Side-chain replacements in a minibinder for a bacterial flavin mononucleotide-binding protein

The target was a bacterial flavin mononucleotide-binding protein, or possibly one domain of it.

Target sequence: MNEISVSESTSILRKNYTGHLAYISDGKPYVVPITYYFDPEDNTLISYTTEGHKVNALRKNSSVSLVVEEIQSMVNWESALVLGEFEELNGEKAKEKLHTFVEGIKGIIHRQEHKNVEFINEFSSKSYSRGNPIIYIIKILEITGRRRET

Its site combined a helical surface, rich in hydrophobic and basic side chains, with neighboring loops and strands. The binder was a 64-residue minibinder that faced this site with two helices.

Starting binder sequence: QNEIDKHFKEFEKFEKKFEKLLKEAEKAEDKGDKEGAEKLYKELEKLYIKMEEMFLDFLIQVIQ

Predicted complex (target, then binder):
């Protein structure tokens, strides 16, 4: 298991659009999956959420980490870890970043073959009913990466 | 609101079509029809991509 460069770690972020976000709520760590887009223009990660526990915690403590993994097997995988800072967006800036997010993820999806049956659960109609999206970024403070290969 | 309801209903139509085609692909596999199953899995992939794009467009619409 070896460290990989910042460039290689950033490539892992650029090629993917899902990861696990860690945040702090009342002194306890929480980890949840998110959909994100790495915006190379300003070195940020764009994501969205809804009102609830996660965004309330992030408003109080903006320190986060995100892990993104590409796993082929127990002995072949890569991961990137971001240490970052949450920033909620409003108004025109939020709309601009949402457009970047949407177009960016569409680009990634068109370059990748999708794995079949499990994908439909990500876009359940229940997700549509949760209200207006809250757009946020993660300002990247540090990127590190690890690889295991045989 | 009416636009949100329209997108929700349209998304449900694609979900139902996806579930139906998935059952047909599994049935084709059970019968050993490998060509038929592969064709159906390609259709399922196209539907999945369309549904992801519909959700992404919905986010833009709701924030407007």

All structures and binding effects described here were computed, not measured in a laboratory. Each step made replacements in the template, meaning the best design so far, and was compared with it.

Step 1. Within the binder, F11V and E53K together decreased the predicted affinity. Phe11, in the first helix, had lain against target Phe123 and Tyr128, while Glu53, in the second, had hydrogen-bonded to target His110. The variant could not be placed reliably. Lost aromatic surface or the charge reversal could each have been responsible, and neither replacement was kept.

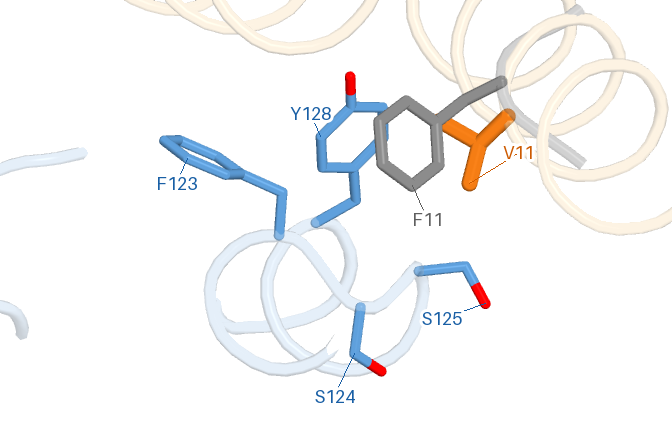
F11V, with the variant overlaid on the earlier design's pose, near target Phe123, Ser124, Ser125 and Tyr128 (old side chain gray, new one orange, target residues blue). Each close-up shows one of several predicted models, with close polar atoms joined by dashes; only those that persist from model to model count as bonds in the text.

Step 2. According to the model, I49E likely diminished binding. Ile49, in the binder's second helix, had rested on target Ile109, and the glutamate variant had no dependable pose. A charged group was probably a poor partner for that hydrocarbon surface, so isoleucine stayed.

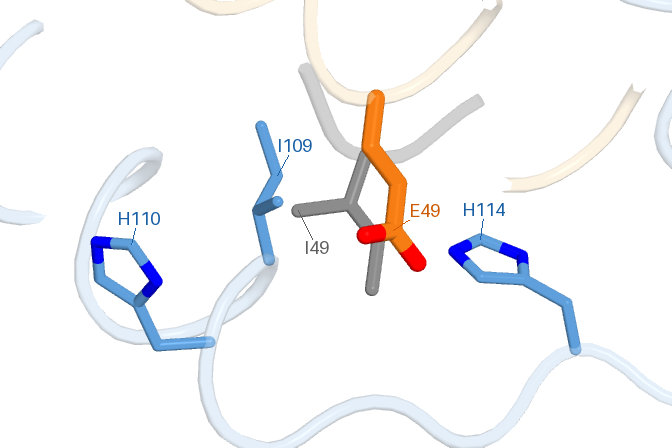
I49E beside target Ile109, His110 and His114.

Step 3. When Y48L was introduced, the modelled complex was about as tight as before. The binder's Tyr48, in the second helix, had contacted target Phe119 and Phe123. Leucine met target Ile120 instead, while binder Phe18 lost its contact with that residue. One hydrophobic arrangement apparently stood in for another, and the template was unchanged.

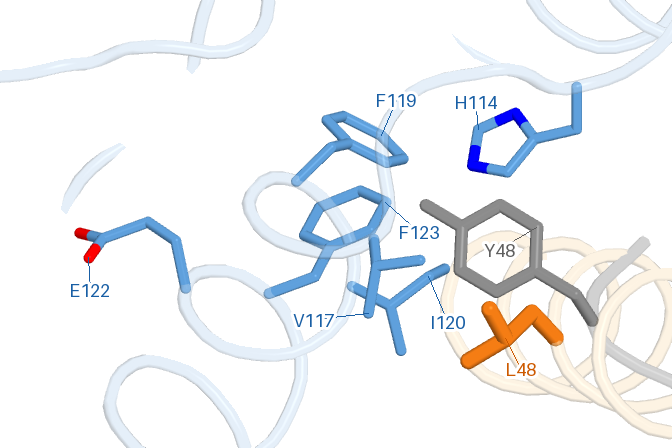
Y48L among target His114, Val117, Phe119, Ile120, Glu122 and Phe123.

Step 4. The computed effect of F18Y with Y48W was to leave binding much as it was. In the binder's first helix, Tyr18 lacked the contact Phe18 had made with target Ile120. Trp48 traded target Phe119 and Phe123 for Asn116, Val117 and Ile120, and binder Phe11 left target Tyr128. Gains and losses may have cancelled, and the pair was not adopted.

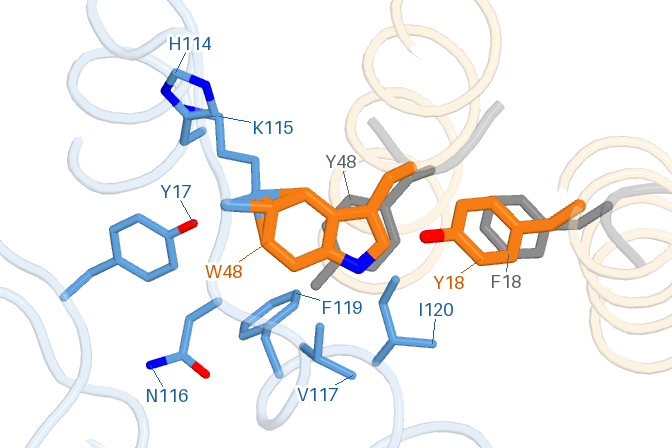
Y48W and F18Y with target Tyr17, His114, Lys115, Asn116, Val117, Phe119 and Ile120.

Step 5. Carrying L22F and I60T, the binder was predicted to bind less well than the template. Leu22, in the first helix, had no lasting target contact, whereas Ile60, in the second, had touched target Leu98, His99 and Val102. No trustworthy complex emerged. Added bulk at 22 or reduced packing at 60 could have explained this, and both replacements were dropped.

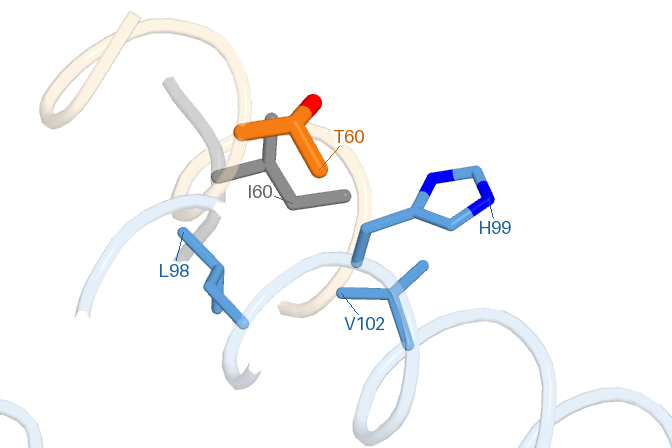
I60T facing target Leu98, His99 and Val102.

Step 6. In this binder, Y48W with I63Y boosted predicted binding. Trp48 lay against target Tyr17, Ile109, Lys115 and Ile120 in place of Phe119 and Phe123. In the binder's terminal loop, Tyr63 kept isoleucine's contacts with target Lys95, Leu98 and Ile135 and added Ala94 and Pro133. Binder Leu59 lost target Leu98, and Val62 lost target Asn132. The broader rings plausibly covered more nonpolar surface, although neither replacement was tested alone. Both entered the template.

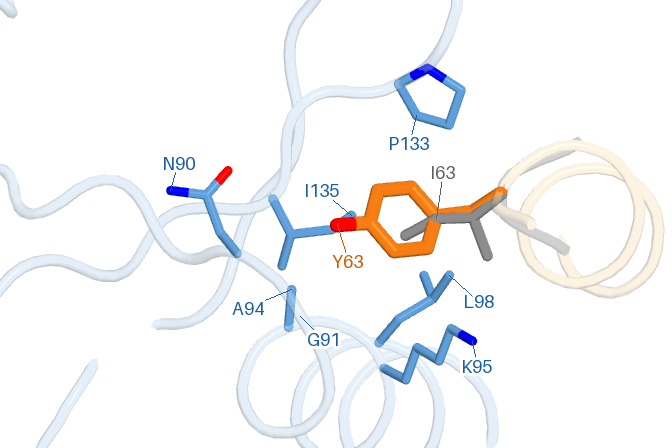
I63Y with target Asn90, Gly91, Ala94, Lys95, Leu98, Pro133 and Ile135.

Step 7. The D57Q change lowered the binder's computed affinity. Asp57, in the second helix, had formed a salt bridge with target Lys106, and the variant's placement was uncertain. Glutamine could offer hydrogen bonds but no negative charge, which suggested that the ion pair mattered. Aspartate was retained.

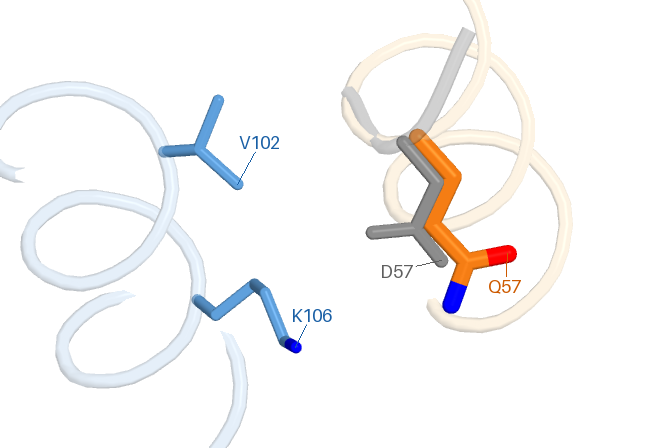
D57Q near target Val102 and Lys106.

Step 8. From what the model said, F8L likely had little effect on binding. Leucine, like phenylalanine at this first-helix position, rested on target Tyr128, and binder Glu15 gained a hydrogen bond to the backbone of target Ser125. A nonaromatic hydrophobic side chain seemed sufficient, but it offered no advantage and Phe8 remained.

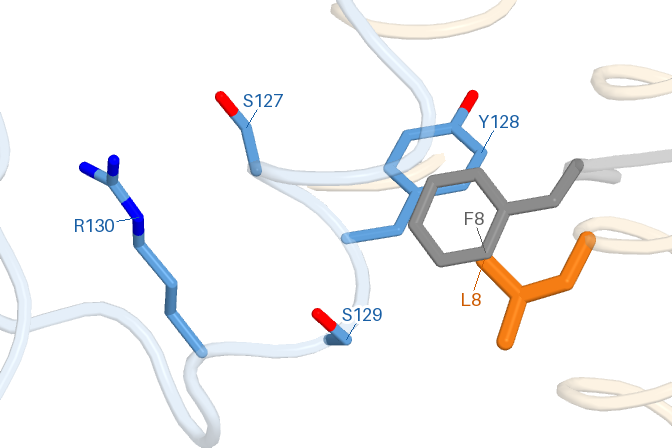
F8L alongside target Ser127, Tyr128, Ser129 and Arg130.

Step 9. With E52D introduced, the predicted complex was scarcely different in strength. Glu52, in the binder's second helix, had touched target Ile109. The shorter aspartate touched Ile120 instead, and binder Phe11 lost target Tyr128. Keeping the acidic group may have made the shortening tolerable. The template kept glutamate.

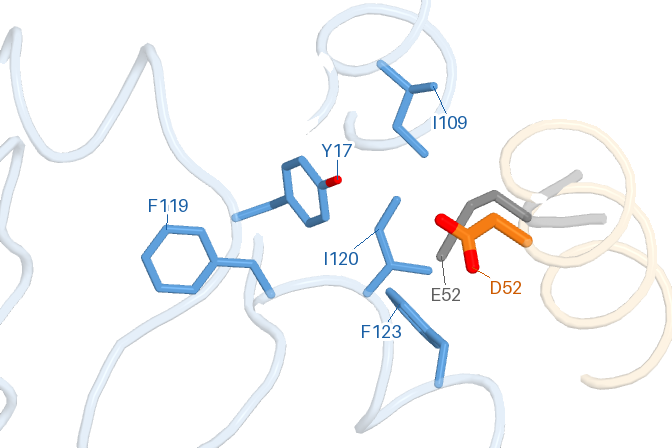
E52D amid target Tyr17, Ile109, Phe119, Ile120 and Phe123.

Step 10. What E12I did to modelled binding was leave it essentially as it was. Neither side chain at this position in the binder's first helix engaged the target consistently. The added hydrophobic surface presumably had nothing to cover, and the replacement was set aside.

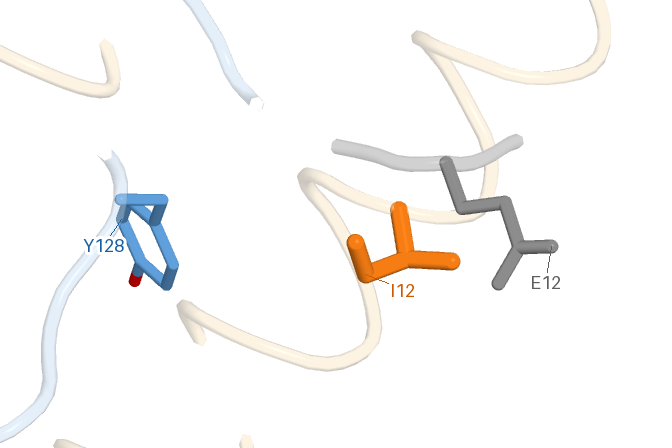
E12I shown with target Tyr128.

Step 11. Carrying L44A, the binder was greatly improved over the template in predicted binding. Leu44, in the second helix, had made no persistent target contact, and alanine only grazed target Val117. The larger changes lay in the first helix: His7 gained a hydrogen bond to target Ser125, Phe8 settled on the same serine, and Phe11 exchanged target Tyr128 for Lys126. Removing bulk may have let the binder seat differently, since alanine's own contact hardly explained the gain. This variant became the template.

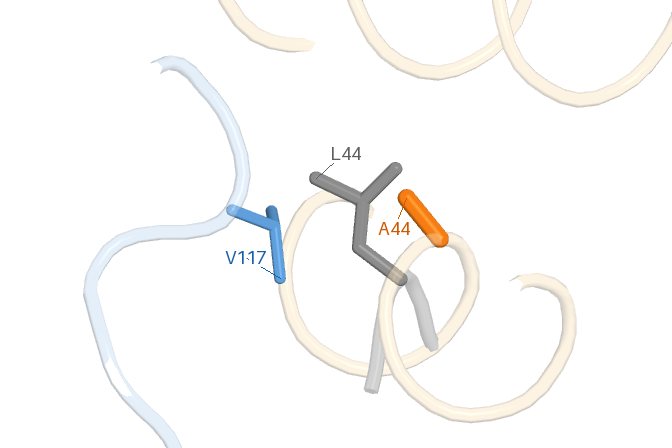
L44A next to target Val117.

Step 12. In this binder, E52F sharply reduced predicted binding. In the current template, Glu52 hydrogen-bonded to both the side chain and the backbone of target Ser124. Phenylalanine instead contacted target Tyr17, Thr35, Ile105, Ile109 and Phe123. Binder Phe11 returned to target Tyr128, His7 lost its bond to target Ser125, and Glu15 lost a salt bridge with target Lys126. The new hydrophobic contacts apparently could not make up for these polar ones, so Glu52 stayed.

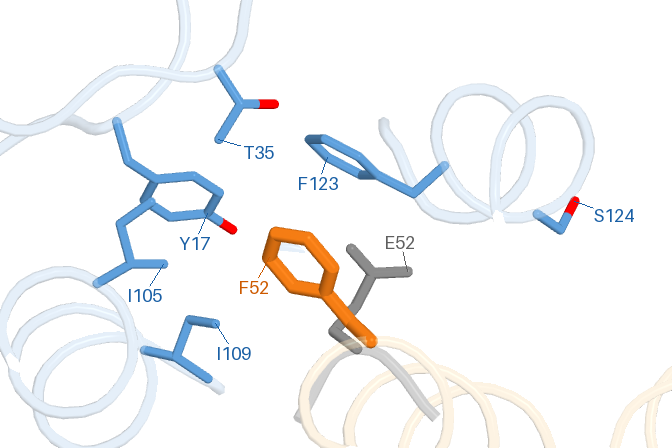
E52F with target Tyr17, Thr35, Ile105, Ile109, Phe123 and Ser124.

Step 13. Within the binder, I60E did not appreciably alter the expected affinity. Glutamate still lay against target Leu98 and His99, giving up Val102 but hydrogen-bonding to His99. That bond may have offset the lost packing, so polarity at this position was not in itself a sufficient explanation for step 5. The template retained Ile60.

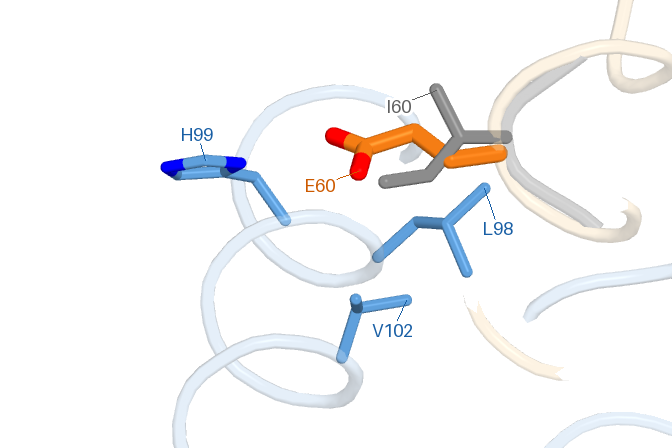
I60E opposite target Leu98, His99 and Val102.

Step 14. By the model's account, I49F likely diminished binding severely. Binder Ile49 had fitted against target Ile109 and His114. Phenylalanine kept only Ile109, and binder Tyr41 came away from target Val117. Taken with step 2, this suggested that the position needed a compact shape as well as hydrophobicity. The replacement was discarded.

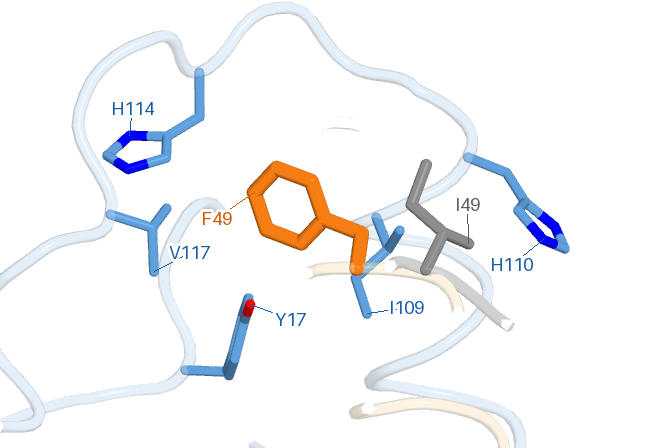
I49F near target Tyr17, Ile109, His110, His114 and Val117.

Step 15. When A44D and E53Q were introduced, the computed complex was much weaker. Binder Ala44 had brushed target Val117, and Glu53 had lain against target Lys106 and His110, hydrogen-bonding to the latter. The variant's pose could not be established. A charge beside the valine or the loss of one beside the lysine could have been costly. Neither replacement was carried forward.

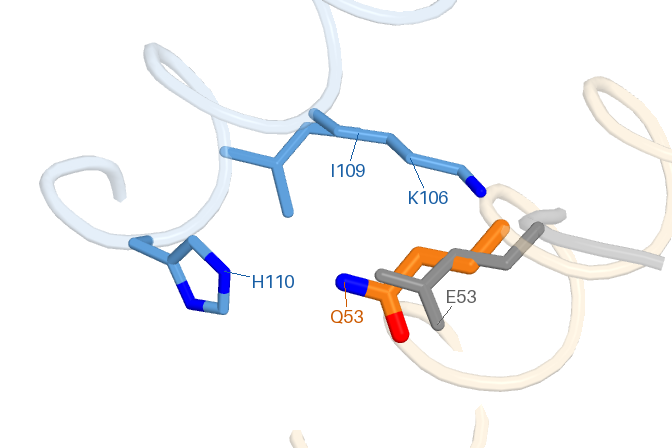
E53Q beside target Lys106, Ile109 and His110.

Step 16. The predicted effect of Y63K was to weaken binding greatly. Lysine kept target Leu98 and Pro133 and hydrogen-bonded to the proline's backbone, but lost Ala94, Lys95 and Ile135. Farther away, binder His7, Phe11 and Phe55 lost target Ser125, Lys126 and Ser124, respectively. A flexible, charged chain probably filled this largely nonpolar patch less well than a ring, and Tyr63 remained.

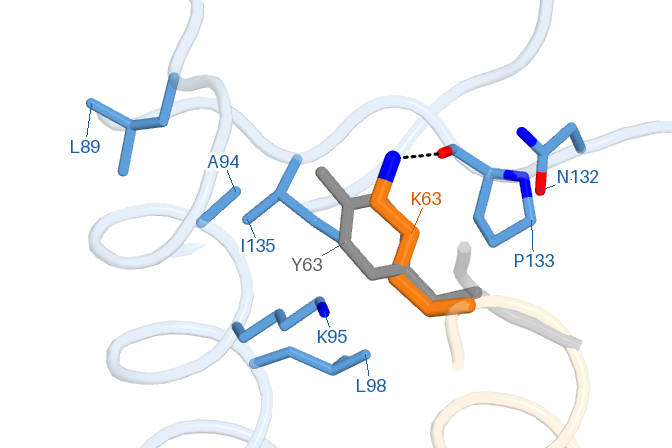
Y63K with target Leu89, Ala94, Lys95, Leu98, Asn132, Pro133 and Ile135.

Step 17. Carrying F58Y and Q64N, the binder was heavily impaired in modelled binding relative to the template. Phe58, in the second helix, had rested on target Tyr128, whereas tyrosine only skimmed Tyr128, Ser129 and Arg130. At the binder's tip, where Gln64 had no steady partner, asparagine hydrogen-bonded to target Asn132. Binder Asp5 gained a salt bridge with target Arg130, but His7 and Phe8 left target Ser125, and Phe11 traded target Phe123 for Tyr128. The new polar links seemingly did not repay the disturbed packing. The two effects could not be separated, and the template stood.

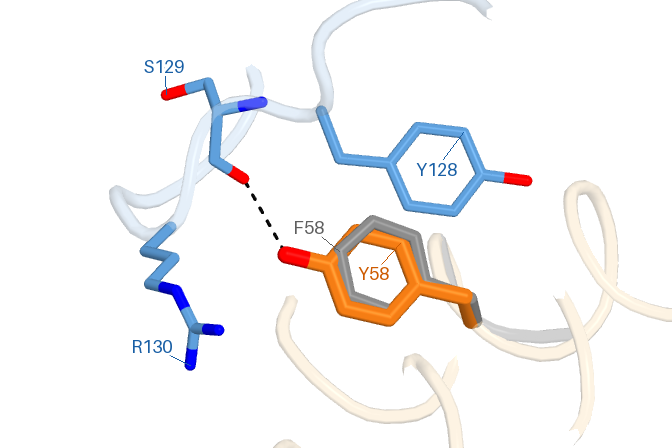
F58Y near target Tyr128, Ser129 and Arg130.

Step 18. In this binder, E15K with E53F reduced the expected binding. Lys15 lost the salt bridge that glutamate had made with target Lys126. Phe53 lay against target Lys106 and Ile109 but lacked the hydrogen bond to His110. Binder Glu52 gained target Phe123, while His7 and Phe8 lost target Ser125 and Phe11 lost target Lys126. Removing either acid from beside a target lysine could have hurt, and the pair was not kept.

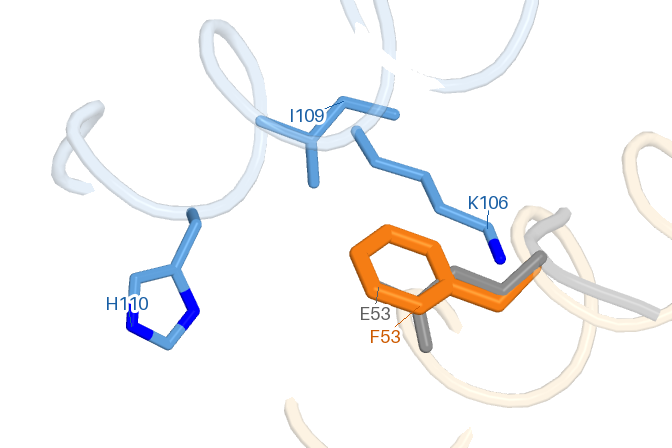
E53F facing target Lys106, Ile109 and His110.

The best design overall came from step 11 and carried L44A, Y48W and I63Y. It was predicted to bind far better than the starting binder, with a confidently modelled interface.

Final binder sequence: QNEIDKHFKEFEKFEKKFEKLLKEAEKAEDKGDKEGAEKLYKEAEKLWIKMEEMFLDFLIQVYQ

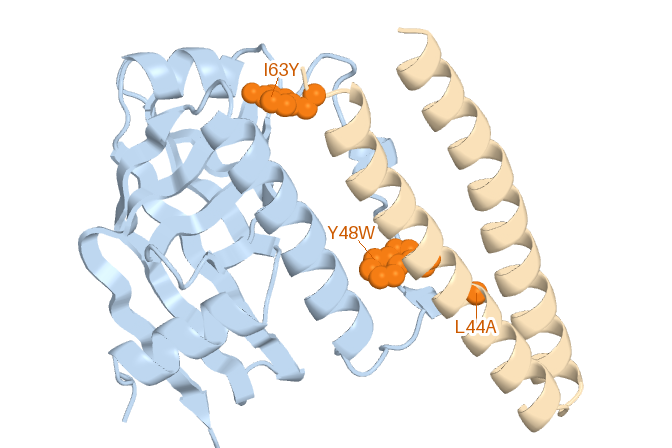
The whole final complex, with the target pale blue, the binder pale orange and side chains differing from the start as orange spheres.

For this target, the predictions favored a hydrophobic interface supported by specific polar contacts. Binder Phe11, Phe18 and Trp48 gathered around target Phe123, and Phe8, Phe55, Phe58 and Leu59 around target Tyr128. Binder Leu56 covered target Phe101, Val102 and Ile105, although it was never varied. Among the side chains tried, the model preferred a small alanine at binder position 44, a compact isoleucine at 49, and tyrosine at 63, introduced together with Trp48.

The predictions also favored acidic side chains on the binder: Asp57 for target Lys106, Glu52 for Ser124 and, less certainly because they were changed only in pairs, Glu53 for His110 and Glu15 for Lys126. Leucine at binder position 8, isoleucine at 12 and glutamate at 60 were tolerated. The changes to avoid were a charge or a large ring at 49, a ring at 52, loss of the charge at 57 and lysine at 63. Several variants predicted to be weaker also loosened the first helix from target Ser125 and Lys126, so a new local contact was best judged by what happened across the whole interface.